The target was eukaryotic translation elongation factor 1 epsilon-1 from Aspidochirotida, possibly a single domain of it: MKPSEVENEVTALAKYLQVKPCKCTVDKKSGVTQLKHNGQTVCGLASIATFLVQSSGQTSLYGGPCHLSQAQIQQWLEYRVAIVDRCLGERDVALVLKELNAFLQHRVYFVGSSLSLADLLLYFGLYATINQLTFQEKEKHIHLSRWFNNIQRQVNLDEFYPQLPFSLNHLYHGVSAH

The starting design was a 64-residue minibinder: MKKEELKKKLEEKAEKIVEKIKKDDDHPDEAEDFKYPMNLFLNHPSSDEDVATRNIERIISIIS

Folding the sequences together gives this model.
Amino acid sequence: MKPSEVENEVTALAKYLQVKPCKCTVDKKSGVTQLKHNGQTVCGLASIATFLVQSSGQTSLYGGPCHLSQAQIQQWLEYRVAIVDRCLGERDVALVLKELNAFLQHRVYFVGSSLSLADLLLYFGLYATINQLTFQEKEKHIHLSRWFNNIQRQVNLDEFYPQLPFSLNHLYHGVSAH
Amino acid sequence: MKKEELKKKLEEKAEKIVEKIKKDDDHPDEAEDFKYPMNLFLNHPSSDEDVATRNIERIISIIS
Repeated sequence: MKPSEVENEVTALAKYLQVKPCKCTVDKKSGVTQLKHNGQTVCGLASIATFLVQSSGQTSLYGGPCHLSQAQIQQWLEYRVAIVDRCLGERDVALVLKELNAFLQHRVYFVGSSLSLADLLLYFGLYATINQLTFQEKEKHIHLSRWFNNIQRQVNLDEFYPQLPFSLNHLYHGVSAH
Repeated sequence: MKKEELKKKLEEKAEKIVEKIKKDDDHPDEAEDFKYPMNLFLNHPSSDEDVATRNIERIISIIS
């Protein structure tokens, strides 16, 4: 993942959370993204995102007081960093799309019944992949496409992640409103 | 070298976590929602043994 892409993602997340703009640096020796705040150094995208959510006071995005929800969200953050970000080719990407599409068949969000940090980081991490898909490929992954379209409308971060086109007729074939 | 043995140990830990969730909570569907991403993470071809181990142990510590 390019350093400018990580900086954009962290900046976009901070804007969504309505917290102060934060600058991330990439440690030249380790290559790890770092955020400094009040003498603390937070390393790695998942830890930075969790820190920003906690700093914003919007703790429901990380499961609130529920340890099971927190663990479920953390699982998806680890999946984003360890699996999605480490895709090496089209076969890896195809497997990710298939797995996530299957998971979302009966779900609106990745964890529970409301938007969480799991949805946010997977949305950011999948954005470039979804942007490269044809309408036919998006239709092949209809549950993932529905989820992505719902999240991009809720998040509304057009400056960083301009909304991607979806064919609503193909997503909702028998229920077109117009 | 030890990837398959480590994976088996991590799967056993994941199953014990799922059984504890089913036993301690009245929400067995949440246990399956927890198990699904853990299995994806454990079985994905891109997963490095050391990274997978640290991530699983971190998740376990959150629940504990």

The site was largely helical. It ran from the target's H67 and L68, past Q72, Q75, W76, E78 and Y79, to I83, and took in L95, E99, F103 and the loop residue R107. The binder met it mainly with its second and third helices. Throughout, residues numbered above 64 are the target's, and the others are the binder's. All structures and effects on binding were computed, and none was tested by experiment.

The first candidate made four substitutions in the second helix: E to K at position 30, D to L at 33, F to A at 34 and Y to N at 36. E30 had rested on the target's L68, and D33 formed a salt bridge with R107. F34 lay against L68, A71, Q72 and Q75, while Y36 touched F103 and hydrogen-bonded to the backbone of E99. The candidate ranked worse, and no reliable pose emerged. Losing two aromatic rings may have removed too much buried surface.

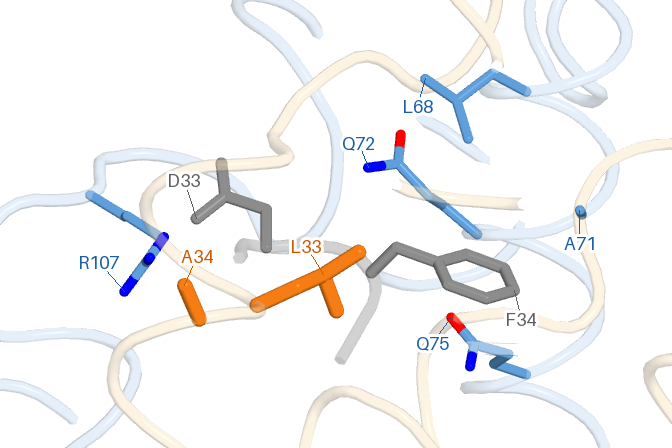
F to A at position 34 and D to L at 33, laid onto the earlier pose near L68, Q75 and R107, with old side chains gray, new ones orange and target residues blue. The close-ups each come from a single predicted structure, whose polar contacts are dashed; the text follows the consensus of the predictions, so the two can differ.

The next paired D to G at position 33, the partner of R107, with S to K at 61, which had no steady target contact. Predicted affinity rose, and this became the working design. G33 only grazed Q72, Q75, F103 and R107, and K61 stayed clear. Room at position 33 may have been worth more than the salt bridge, although the lysine could have helped indirectly.

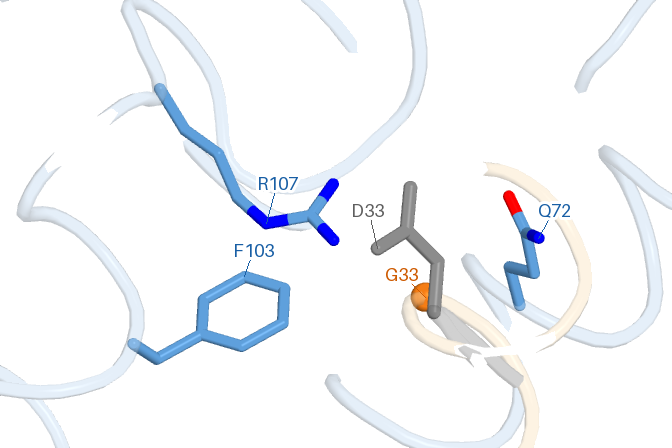
D to G at position 33, with the target's Q72, F103 and R107.

I to Y at position 21, where the first helix touched L68, was tried with G to Q at the lightly engaged position 33. The pair was computed to be unfavorable. Y21 still met L68, and Q33 gained a hydrogen bond to Q72. That bond perhaps failed to repay the added bulk at one position or the other.

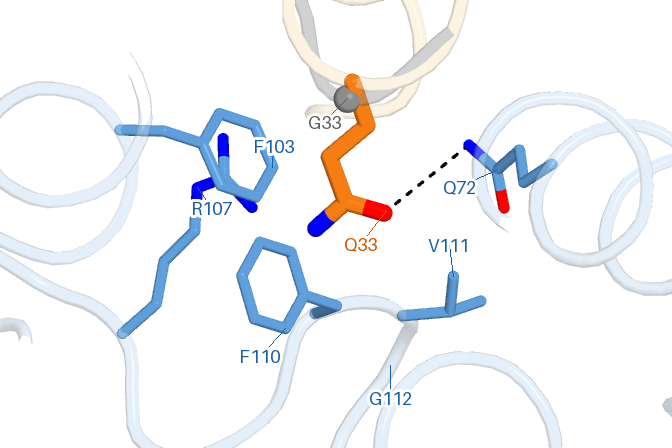
G to Q at position 33, with the target's Q72, F103 and R107.

Another candidate combined F to L at position 34, which lay on L68, A71 and Q72, with D to L at 48, a loop residue that brushed R86. It ranked far better and became the working design. L34 gave up L68 but kept A71, Q72 and a backbone hydrogen bond to Q75. L48 settled on A82 and I83, while in the third helix V51 reached E78 and R54 formed a salt bridge with it. A leucine plausibly suited that nonpolar patch better than a carboxylate, though the two substitutions were never separated.

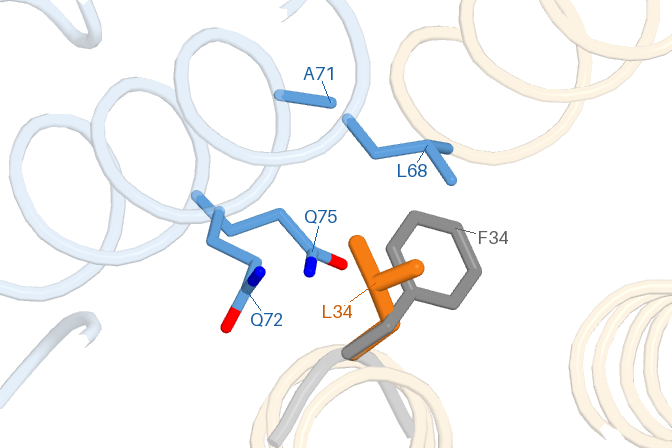
F to L at position 34, with the target's L68, A71, Q72 and Q75.

E to I at position 30, beside L68, came with L to I at 40, which sat against Y79 and E99. Predicted affinity fell sharply, and the model found no dependable pose. The contacts offered no explanation for so large an effect.

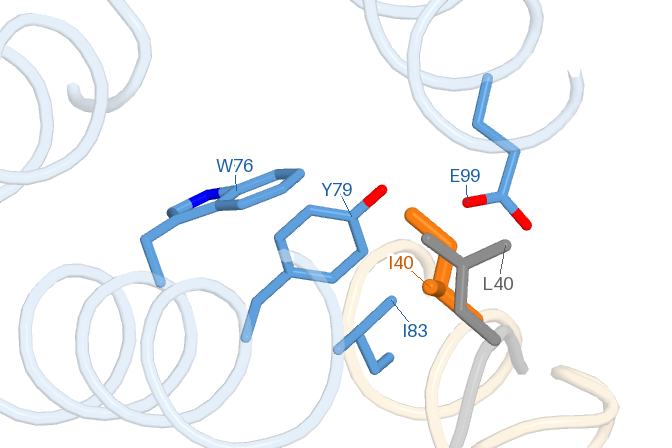
L to I at position 40, with the target's W76, Y79, I83 and E99.

Four substitutions followed: E to Y at position 32, G to D at 33, Y to F at 36 and N to Q at 55. E32 and G33 had only skimmed the target around R107, whereas Y36 hydrogen-bonded to the E99 backbone and N55 to E78. The set was computed to be strongly unfavorable, leaving the pose uncertain. Removing the tyrosine hydroxyl or refilling position 33 were both possible causes.

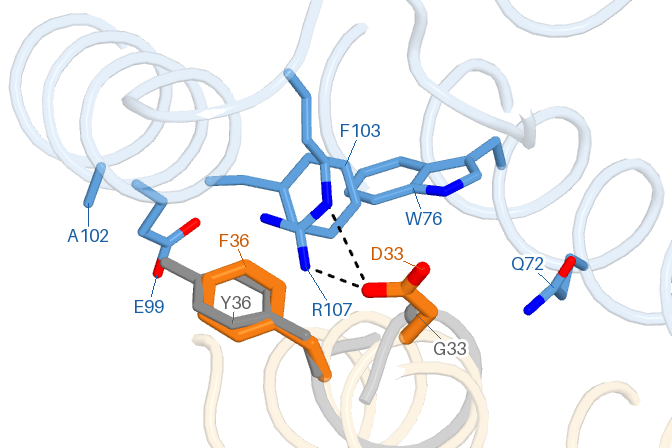
G to D at position 33 and Y to F at 36, with the target's Q72, E99, F103 and R107.

I to F at position 21, on L68, was paired with E to M at 57, which had no lasting contact. This candidate ranked far worse. F21 still touched L68, and H44 gained a hydrogen bond to E99, but L48 left A82 and I83 and V51 left E78. A larger residue at one end may have tilted the binder off the other.

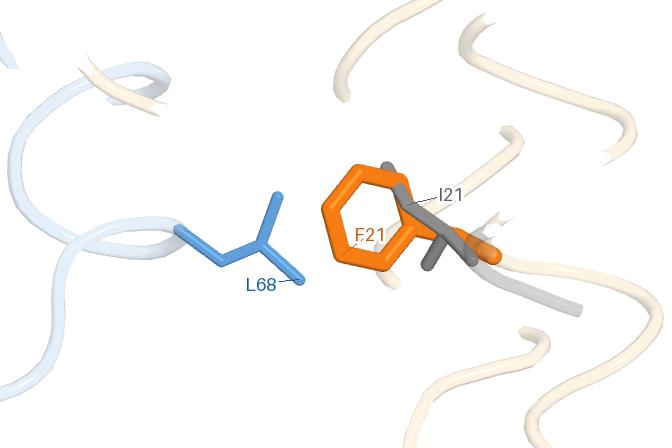
I to F at position 21, with the target's L68.

The next candidate carried G to L at position 33, in glancing contact with Q72, W76, F103 and their neighbors, and I to V at 62, which rested on H67 and L68. Predicted affinity fell steeply, and no pose was trustworthy. Crowding by the leucine seemed the likelier cause, since every side chain tried at 33 in place of glycine had accompanied a decline.

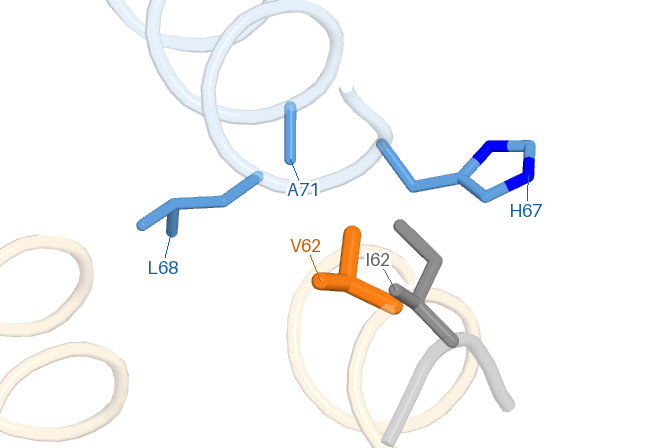
I to V at position 62, with the target's H67, L68 and A71.

E to Y at position 32, at the fringe near R107, was joined by F to D at 41, whose ring lay among Q75, E78, Y79 and I83. The result ranked far worse, without a settled pose. An aspartate would have replaced a broad nonpolar contact with a negative charge next to E78, a probable penalty.

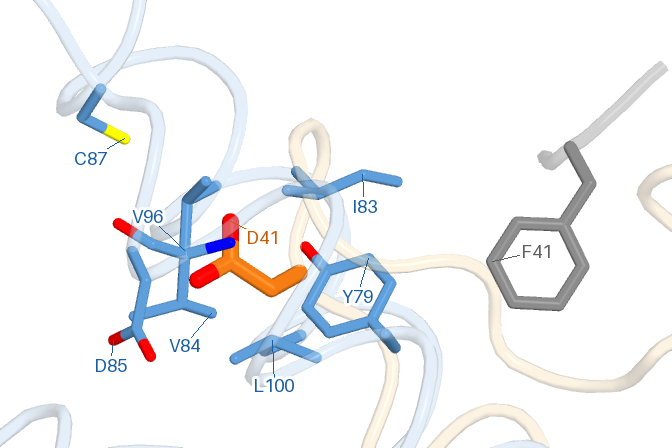
F to D at position 41, laid onto the earlier pose near the target's Y79 and I83.

A further candidate changed Y to V at position 36, P to T at 37, R to T at 58 and I to V at 63. Y36 had engaged E99 and F103, P37 touched Q75 and W76, R58 lay along Q74, and I63 scarcely reached L68. The combination was computed to be strongly unfavorable and could not be placed reliably. Valine probably could not span the tyrosine's contacts, but no single cause was established.

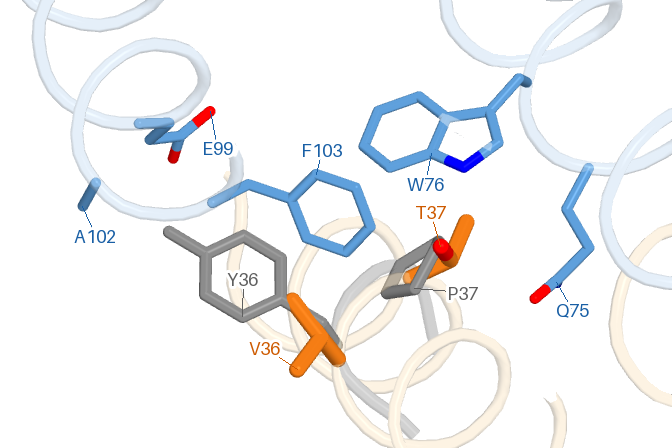
P to T at position 37 and Y to V at 36, with the target's Q75, W76, E99 and F103.

Y to F at position 36 was then combined with N to T at 55, altering the residues that hydrogen-bonded to the E99 backbone and to E78. Predicted affinity fell a long way. F36 still lay on F103 and T55 touched E78, but both hydrogen bonds were gone, and L48 lost its patch. Packing alone apparently did not replace these polar links.

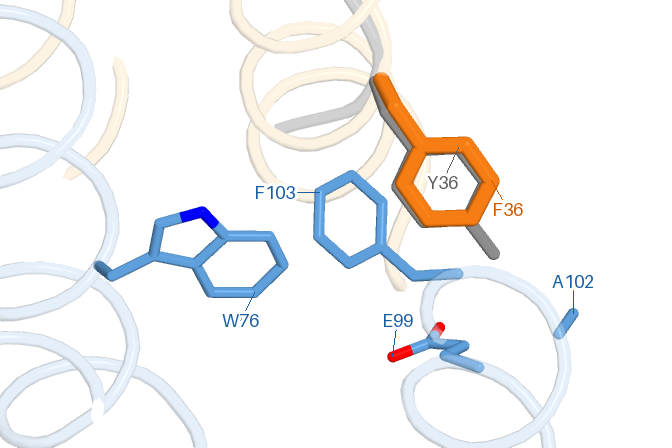
Y to F at position 36, with the target's W76, E99, A102 and F103.

Next came I to V at position 21, E to Q at 32, F to W at 41 and N to G at 55. The old residues had, in turn, touched L68, grazed R107, lain against Y79 and I83, and bonded to E78. The candidate ranked far worse. W41 kept the ring's contacts and added a hydrogen bond to the Q75 backbone, but V21 and G55 hardly reached the target, and the hydrogen bonds of L34 and Y36 disappeared. The larger ring may have displaced the helix while the smaller residues left gaps.

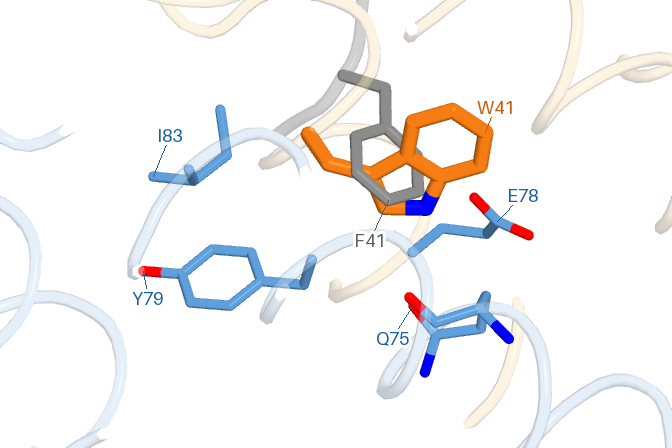
F to W at position 41, with the target's Q75, E78, Y79 and I83.

M to V at position 38, which just brushed Q75, accompanied N to T at 55, the partner of Q75 and E78. This pair was computed to be strongly unfavorable, with no convincing pose. As with the other replacements at 55, the asparagine's particular reach and amide group may have been missed.

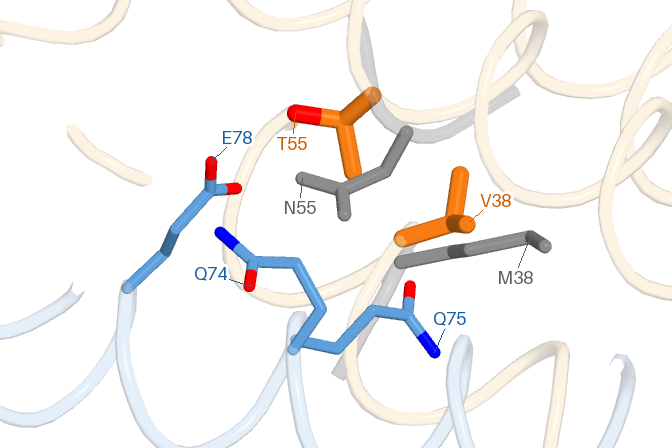
N to T at position 55 and M to V at 38, laid onto the earlier pose near Q74, Q75 and E78.

Another set changed L to M at position 34, P to A at 37, N to I at 55 and I to L at 59. These residues had covered the target from A71 to E78. Predicted affinity fell heavily, and the pose was unresolved. Isoleucine could not supply the hydrogen bond of N55, though any of the four might have disturbed the fit.

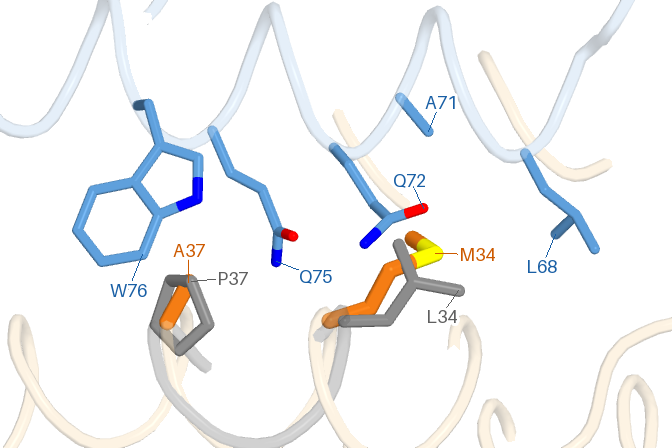
L to M at position 34 and P to A at 37, with the target's A71, Q72, Q75 and W76.

H to S at position 44, a loop residue on I83, was tried with I to P at 59, which touched A71. The candidate ranked far worse and gave no credible pose. Proline lacks a backbone amide hydrogen and likely disrupted the third helix.

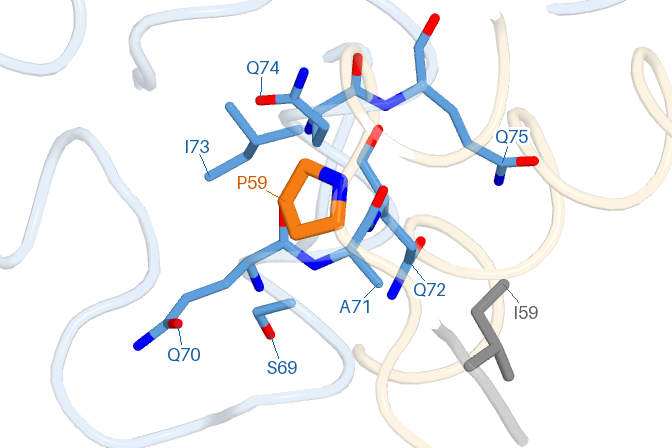
I to P at position 59, laid onto the earlier pose near the target's A71, Q74 and Q75.

The following candidate made E to I at position 30, P to V at 37, L to I at 40 and I to V at 62. E30 had touched L68, P37 lay on Q75 and W76, L40 on Y79 and E99, and I62 on H67 and L68. Predicted affinity rose, making this the working design. The new residues kept those partners, except that V62 lost L68. The backbone of D29 now hydrogen-bonded to R107, and N55 to Q75. Because the substitutions at 30 and 40 had fared badly as a pair, the valines evidently changed their context, perhaps because replacing P37 let the second helix settle differently.

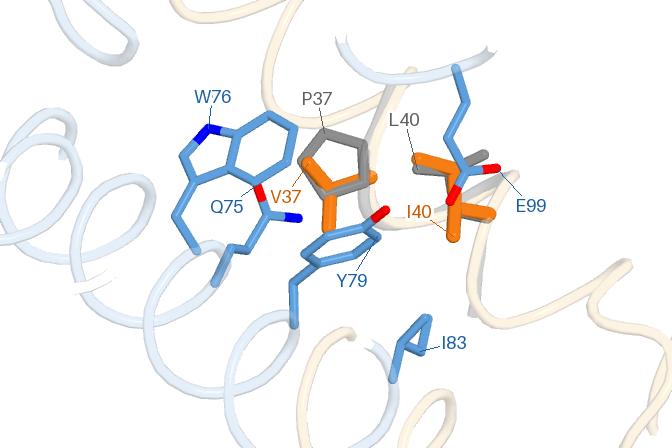
L to I at position 40 and P to V at 37, with the target's Q75, W76, Y79 and E99.

On this background, I to F at position 21, against L68, was paired with Y to F at 36, against E99 and F103. The pair was computed to be strongly unfavorable. The rings still met L68 and F103, and I30 gained S69 and Q72, but the bond to the E99 backbone vanished. Both substitutions had appeared in poorer candidates before, so either could have been responsible.

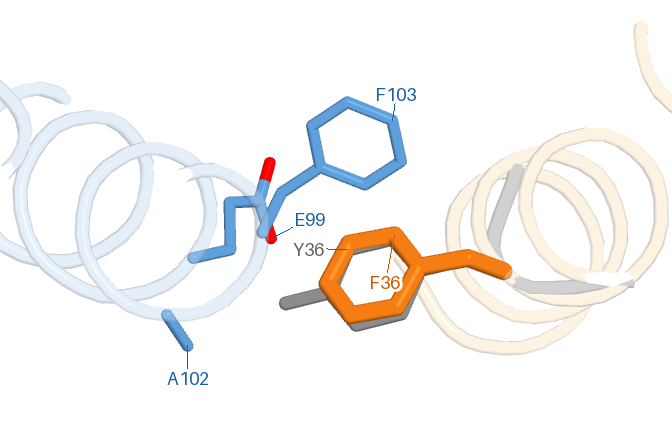
Y to F at position 36, with the target's E99, A102 and F103.

I to V at position 30 and F to L at 41 were combined with R to T at 54 and R to Q at 58. I30 had touched L68, F41 lay on E78, Y79 and I83, and both arginines formed salt bridges with E78. This ranked far worse. V30 held L68 and reached Q72, but L41 barely met I83 and both salt bridges were lost, probably weakening the whole region around E78.

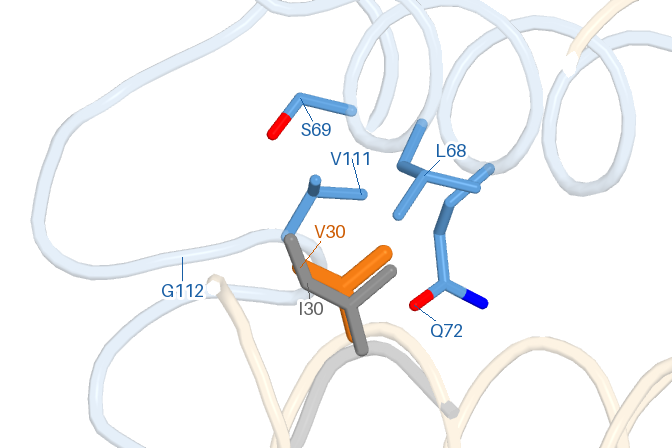
I to V at position 30, with the target's L68, S69 and Q72.

The best design overall carried I30, G33, L34, V37, I40, L48, K61 and V62. It ranked far better than the start, and its interface was predicted with confidence: MKKEELKKKLEEKAEKIVEKIKKDDDHPDIAEGLKYVMNIFLNHPSSLEDVATRNIERIIKVIS

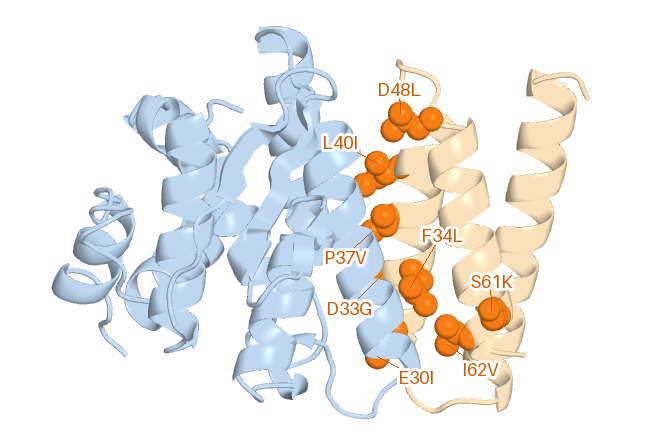
The final complex, with the target pale blue, the binder pale orange and side chains that differ from the start as orange spheres.

The predictions favored a binder that covered the target's helices with closely fitted nonpolar side chains. I21 and I30 met L68, V62 met H67, L34 and V37 spanned A71 to W76, and I40, F41 and L48 covered Y79 and I83. The favored polar partners were tyrosine at 36, whose hydroxyl could reach the E99 backbone while its ring lay on F103, asparagine at 55 beside Q75, and arginines at 54 and 58 facing E78. Glycine was preferred at 33.

The predictions disfavored candidates that refilled position 33, resized I21, removed the hydroxyl at 36, replaced F41 or N55, or put proline into the third helix. Since substitutions always came in groups, these preferences were inferences, and positions 30 and 40 showed that the same residues could fare very differently in different company.